# Side-chain substitutions in a nanobody against the sulfur reduction protein DsrE

A protein surface that mixes aliphatic side chains, charged groups and exposed backbone poses a chemical problem: a binder has to displace water from it while compensating the polar groups it covers. The site examined here, on the sulfur reduction protein DsrE from Nitrososphaerota, was such a surface, and the binder was a 117-residue nanobody (VHH).

Target sequence: MSASYAYAKVIGNPLVYHLSSDEPWRATVAISDATTQLKLGHNVTLLLSVEGVQIGVKHSHHYLGLDLLTRNVTNFIADGGKVIICEVCLRIAGFNNSDIIDGAVIGRPEILSNLLTNATVIDY

Starting nanobody: QVQLQESGGGLVQAGGSLRLSCKASGITVSKNQMTWYRQAPGKERELVALINAGGTTYTVDSVKGRFTISRDNVQNTVYLEMNNLKPEDTAVYYCNALELETGRDYWGQGTQVTVSS

Computed backbone of the complex, before any changes:
């Protein structure tokens, strides 16, 4: 068993978990995998786009299962994970930027450029 | 009308410290996403740090541990505390407000930071 977890140092390149869907199975796996890598000491960002923005807002337009997923994203933030949300996607889905969950960041070109530089991206 | 006024820039020797301020009027810093950018001559504007409405901060790796973003909600002001300054930090520093309800960006005029060796 490796002792490297005890030091909480950043391991490897930043990881970006891109979630573009609110489908419960896909979203569950994306959030679970991102959370696991955060606990293993990686720098992890969950990037929500397209339908995935539903999981990053306070009051989703969709079915009740999204509330549980959004709670898991809130816990991911509380554990030191970063959440960035596509601004255009929010507006297409009928949300304002003010609808995002606490701790989430509105993605702007410079923020996304910085995030993606030298990042390993895992797409769901 | 929304106005952002940066201050606190200047000439400083390497290893020194500066505190930049962004005084906002017409927009509430605690309800919006506030960002410091910088731009050196001949380079693209780059992100330095941000603080969102909920108080969550993000700081880019190149300045992490040296720069800290914060805000004073009573004074409606955002700060960038810059420590252990290096010549590569030389740039014009800009305050940006992203108004969450409208999606509009507002920019300050910028404040020059020059770090000499």

All structures and outcomes were computational predictions, and none was tested experimentally. Each step modified the incumbent, the best design up to that point. Numbering is sequential along each chain and follows no antibody scheme.

## 1. L98N/L100T

The predicted binding outcome for L98N/L100T, relative to the starting design, was a large loss. In the binder's CDR3, L98 had rested against target I106 and R108, and L100 against target N97 and S98. The variant could not be placed reliably on the target. Loss of nonpolar surface was a plausible cause, although the two substitutions could not be separated.

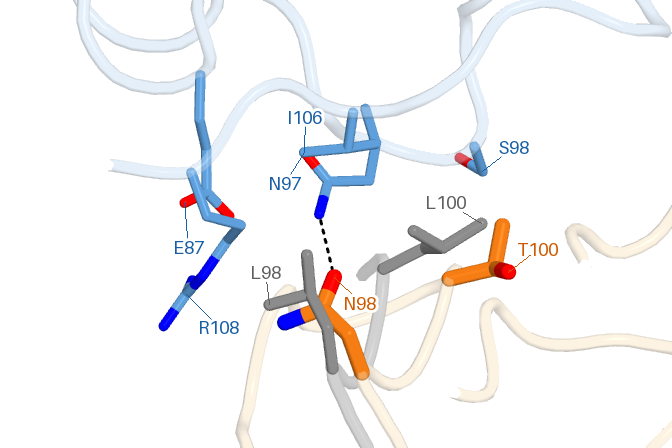
L98N/L100T beside target E87, N97, S98, I106 and R108, with old side chains in gray, new ones in orange and target residues in blue. Only one of the repeated predictions is pictured each time, with dashes for its possible hydrogen bonds; only those that persist from model to model count as bonds in the text.

## 2. L98F/D105Y

Modelling suggested that L98F/D105Y severely hindered recognition of the target. Aromatic rings replaced both the leucine lying against target I106 and R108 and the CDR3 aspartate that formed a salt bridge with R108. No dependable binding mode emerged. Tyrosine cannot supply the negative charge, and phenylalanine may have fitted poorly in place of leucine.

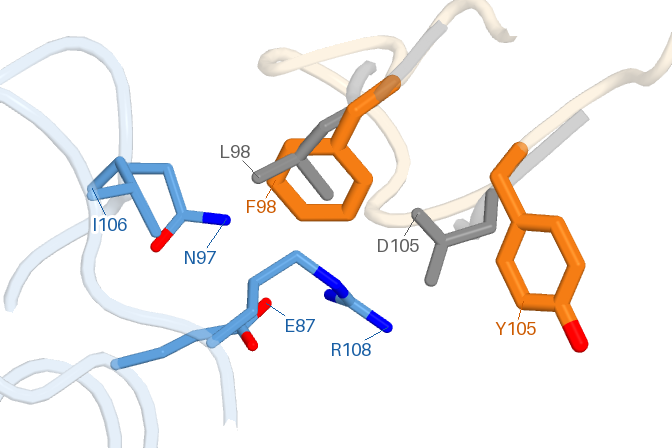
L98F/D105Y with target E87, N97, I106 and R108.

## 3. Y58H/T102S

The Y58H/T102S variant was predicted to bind far less tightly than the incumbent. Binder Y58, in CDR2, had leaned on target K82 and hydrogen-bonded to target N114, whereas T102 in CDR3 had no persistent contact. This pointed tentatively to the shorter, more polar histidine, but the variant's placement was uncertain and an effect on CDR3 shape remained possible.

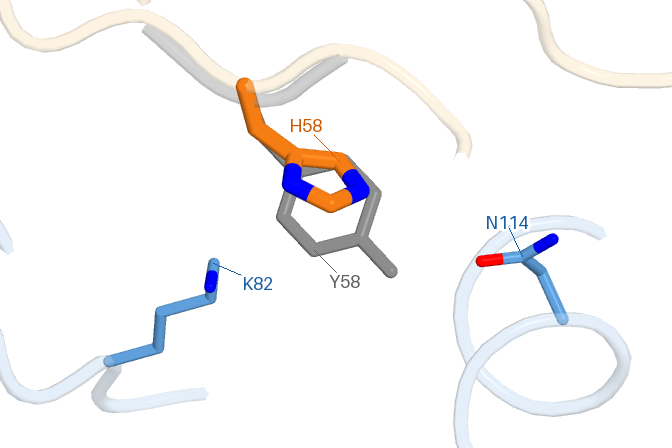
Y58H, overlaid on the earlier design's pose, with target K82 and N114.

## 4. Y58V/G103S

For Y58V/G103S, the computed binding outcome against the incumbent was a gain. Binder V58 gave up the tyrosine's hydrogen bond and only grazed target K82, V105 and N114. In CDR3, a glycine that had skimmed target E87 and N97 became a serine hydrogen-bonded to N97, and binder N52 gained packing against target G103. The new bond may have outweighed the reduced contact at position 58. Both substitutions were carried forward.

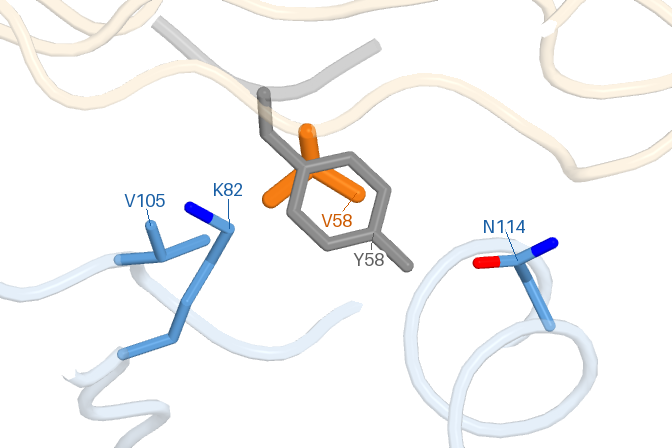
Y58V with target K82, V105 and N114.

## 5. G54T/L98W

The model indicated that G54T/L98W strongly impaired recognition. Binder T54, in CDR2, met target D102, where glycine had only brushed target G103. W98 kept contact with target R108 but exchanged I106 for E87. The nanobody shifted, and its Q33, L47 and N52 lost their packing against target I106, E110 and G103, respectively. The indole may have been too large for the original arrangement.

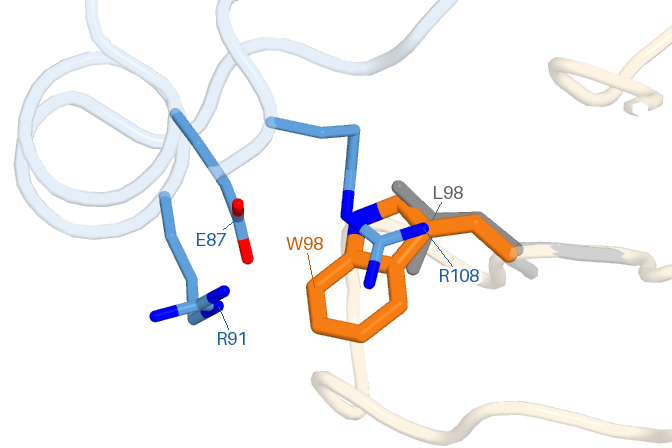
L98W with target E87, R91 and R108, the old binder overlaid on the new pose.

## 6. N52S/V58L

The N52S/V58L variant was expected to bind more tightly than the incumbent. The longer L58 settled against target strand residues K82 and V105, which valine had hardly reached. Also in CDR2, S52 surrendered the asparagine's hydrogen bonds to the backbone of target G103 and A104, and a salt bridge from binder R45 to target E110 disappeared. Better nonpolar packing plausibly offset these losses. This variant became the incumbent.

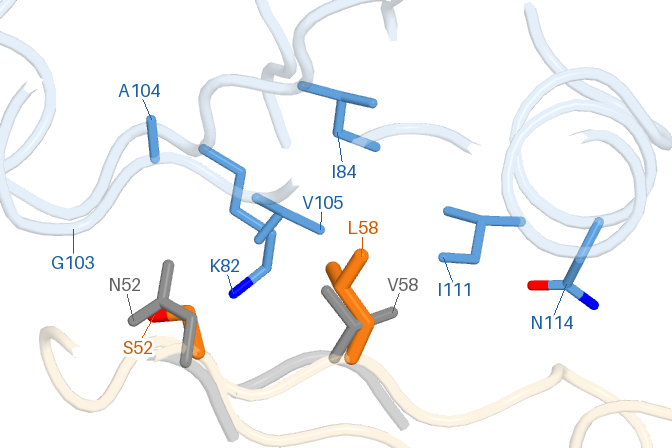
N52S/V58L with target K82, I84, G103, A104, V105, I111 and N114.

## 7. S52F/T56W

Compared with the new incumbent, S52F/T56W gave a large loss in predicted binding. Binder F52 rested on target V105. In CDR2, W56 retained the threonine's contact with V105 and its hydrogen bond to the target G103 backbone, and also reached target K82 and I84. Binder L100 lost its packing against target S98, but the otherwise richer contacts did not explain so large a decline.

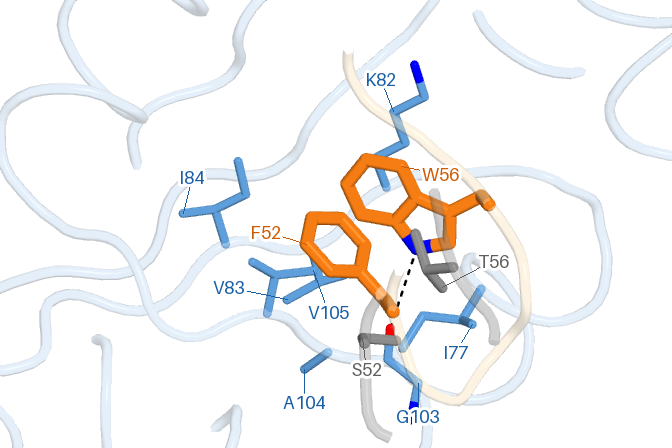
S52F/T56W with target I77, K82, I84, G103 and V105 among the residues drawn.

## 8. S52T/S103L

According to the model, S52T/S103L greatly weakened recognition. Binder L103 traded the serine's hydrogen bond to target N97 for packing against target E87, R91 and N97, a polar group of residues probably ill suited to leucine. T52 made firmer contact with target V105 than serine had, while binder T56 lost its bond to the target G103 backbone. Either substitution could have been responsible.

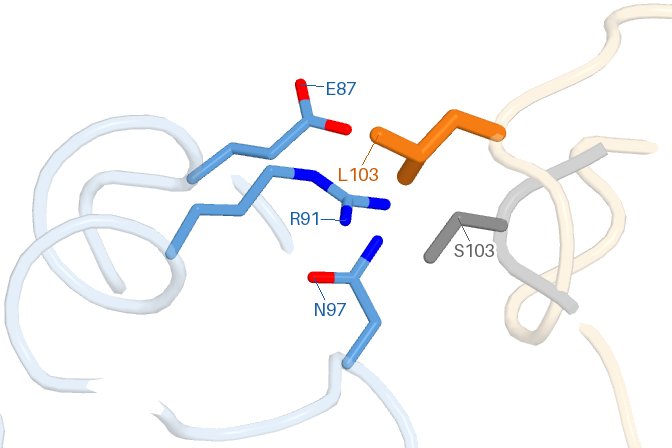
S103L with target E87, R91 and N97.

## 9. T56D/L98T

The T56D/L98T variant was computed to bind much less tightly than the incumbent. Binder D56 touched target G103 but lacked the backbone hydrogen bond and the V105 contact. T98 no longer reached target I106 and scarcely met R108. New contacts from binder S52 to target G103 and from binder S103 to target E87 apparently could not make up for reduced coverage of the hydrophobic strand.

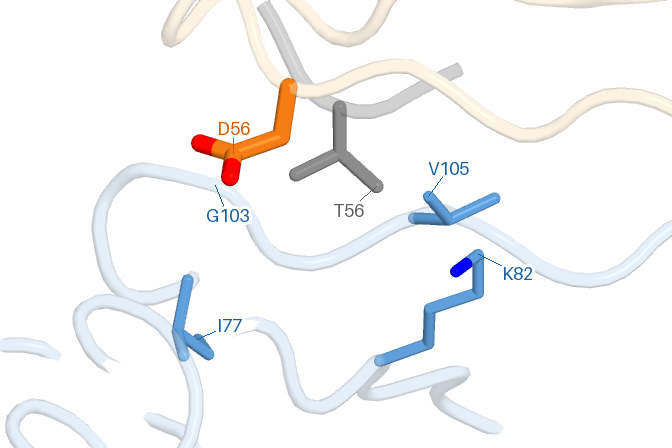
T56D with target I77, K82, G103 and V105.

## 10. S52F/L98D

The modelled binding outcome for S52F/L98D was a large loss against the incumbent. No reliable complex was obtained, so the new contacts were unknown. Binder D98 would have placed a carboxylate where leucine had covered target I106, at a desolvation cost that nearby R108 might not repay. F52 added bulk where serine had lightly touched target G103, A104 and V105.

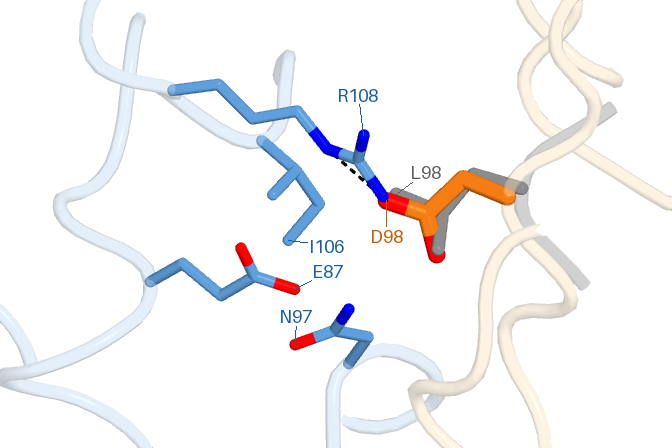
L98D with target E87, N97, I106 and R108.

## 11. S52T/L100P

Modelling suggested that S52T/L100P sharply reduced recognition. Binder P100 kept the leucine's packing and main-chain hydrogen bond with target S98, and replaced packing against target N97 with another main-chain bond. As in step 8, T52 pressed on target V105 while binder T56 lost its bond to target G103. The recurrence suggested that the branched threonine disturbed CDR2, although proline could also have strained CDR3.

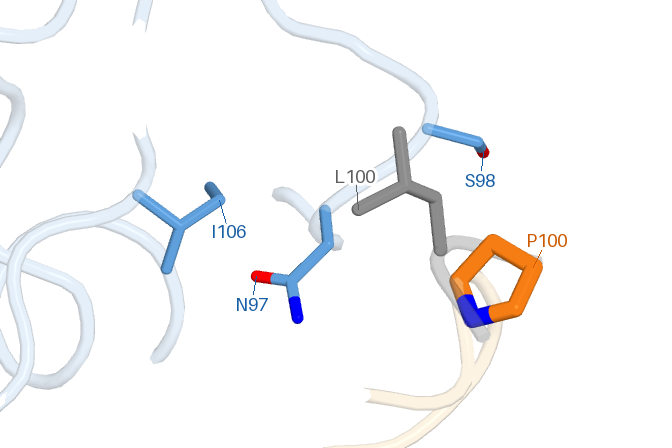
L100P with target N97, S98 and I106.

## 12. S52N/E99D

The S52N/E99D variant was predicted to bind less tightly than the incumbent. Restoring binder N52 recovered the hydrogen bonds to the backbone of target G103 and A104, with packing against G103 and V105. Neither glutamate nor aspartate at CDR3 position 99 engaged the target consistently. The contacts therefore did not account for the decline.

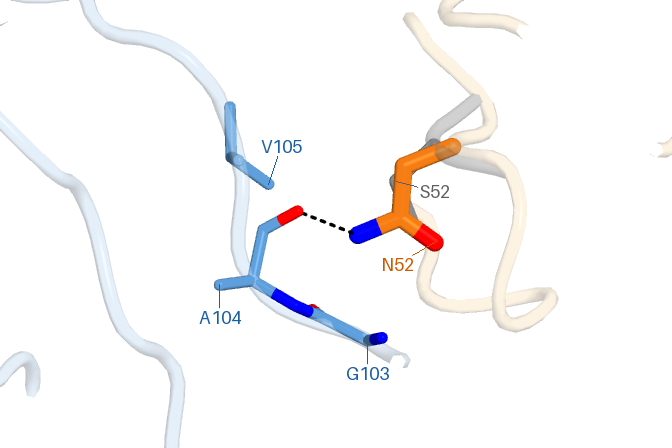
S52N with target G103, A104 and V105.

## 13. G54P/E101H

For G54P/E101H, the predicted binding outcome relative to the incumbent was a large loss. Binder P54 contacted target D102 in place of the glycine's faint contact with target G103, and binder T56 lost its backbone hydrogen bond to that residue. H101 in CDR3, like the glutamate before it, only grazed target S98. Together with step 5, this hinted that CDR2 relied on the conformational freedom of glycine.

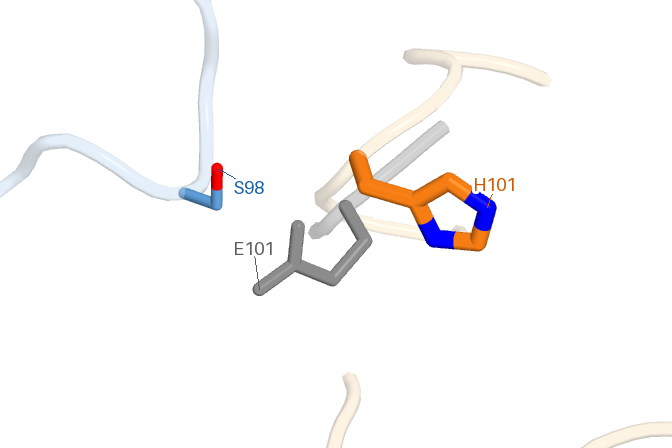
E101H with target S98.

## 14. L50D/D105G

The model indicated that L50D/D105G severely hindered recognition. In CDR2, D50 kept the leucine's contact with target I111 but lost V105, placing a charge beside nonpolar surface. Binder G105 abolished the salt bridge to target R108. Both changes were plausibly costly, even though binder S52 gained packing against V105 and binder N96 a hydrogen bond to R108.

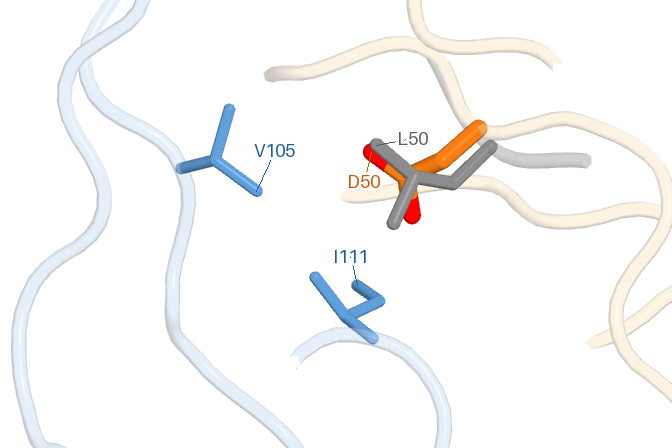
L50D with target V105 and I111.

## 15. L50V/T56G

The L50V/T56G variant was expected to bind about as tightly as the incumbent, which was retained. Binder V50 still lay against target I111, but both positions lost contact with target V105, and G56 lacked the hydrogen bond to target G103. These interactions thus appeared dispensable, so loss of that bond alone was unlikely to explain steps 8, 11 and 13.

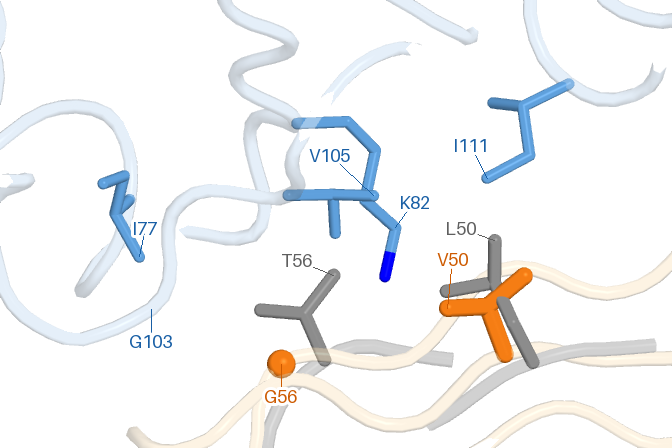
L50V/T56G with target I77, K82, G103, V105 and I111.

## 16. L50P/S103R

Against the incumbent, the computed binding outcome for L50P/S103R was a loss. Binder P50 kept target I111 but released V105, which binder S52 then contacted more closely. R103 exchanged the hydrogen bond to target N97 for one to the target F95 backbone and lay against target R91. Because valine at position 50 had been tolerated with the same contact, proline's backbone constraint or repulsion between the arginines seemed likelier causes.

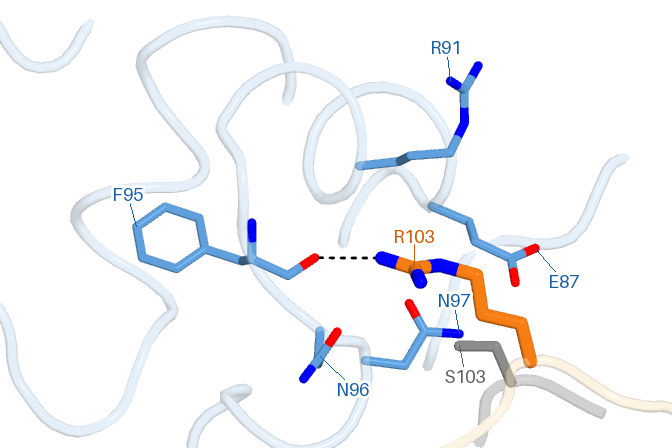
S103R with target E87, R91, F95, N96 and N97.

## 17. Q33V/L98F

Modelling suggested that Q33V/L98F greatly impaired recognition. Binder Q33, in CDR1, had both rested on target I106 and hydrogen-bonded to its backbone, a bond that a valine side chain cannot make. L98 had also contacted I106, along with target R108. The variant found no convincing orientation, perhaps because two partners of the same strand residue changed at once.

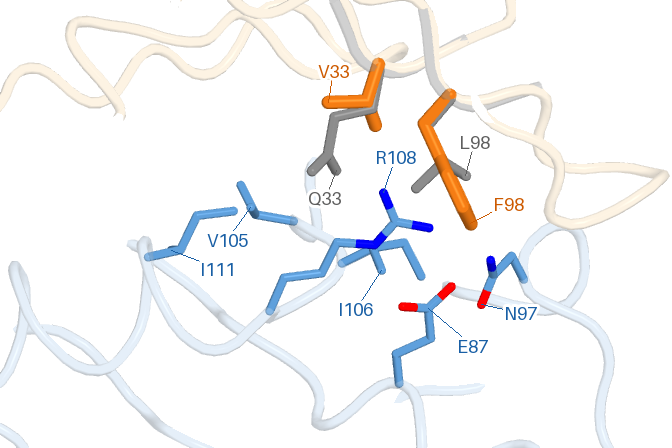
Q33V/L98F, overlaid on the earlier design's pose, with target E87, N97, V105, I106, R108 and I111.

## Final design and preferences of the site

The best design arose in step 6 and carried N52S/Y58L/G103S relative to the start. It was predicted to bind far better than the starting nanobody, with a confidently modelled interface.

Final sequence: QVQLQESGGGLVQAGGSLRLSCKASGITVSKNQMTWYRQAPGKERELVALISAGGTTLTVDSVKGRFTISRDNVQNTVYLEMNNLKPEDTAVYYCNALELETSRDYWGQGTQVTVSS

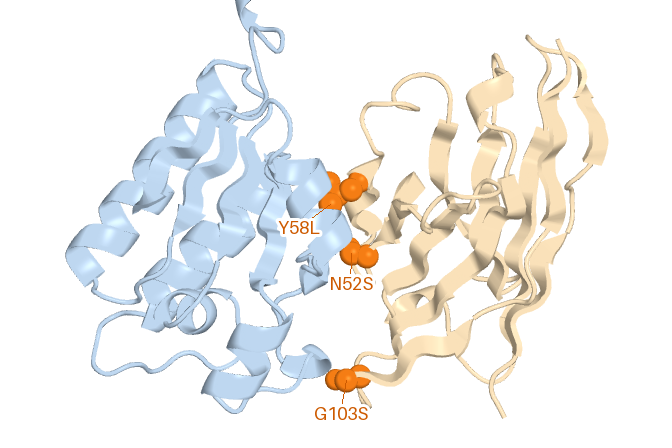
The final complex, with the target in pale blue, the binder in pale orange and the side chains that differ from the start as orange spheres.

The predictions favored medium-sized aliphatic side chains over the target's strands and adjacent surface: binder L98 on I106 and R108, L58 on K82 and V105, and leucine or valine at position 50 on I111. Framework Y37, L47 and V60 covered the target helix bearing E110, I111 and N114, while binder L100 lay on target N97 and S98. The favored polar partners were binder Q33 for the target I106 backbone, S103 for target N97 and the acidic D105 for target R108. Small residues suited binder positions 52, 54 and 56.

Because substitutions always came in pairs, these positional preferences remained inferences. The most consistent was for leucine at binder position 98, where every aromatic, polar or charged replacement accompanied a large predicted loss. The predictions also disfavored variants that removed binder Q33, G54, L100 or D105, or that introduced aspartate at 50 or 56, phenylalanine or threonine at 52, large side chains at 56 or 103, or proline in the contact loops.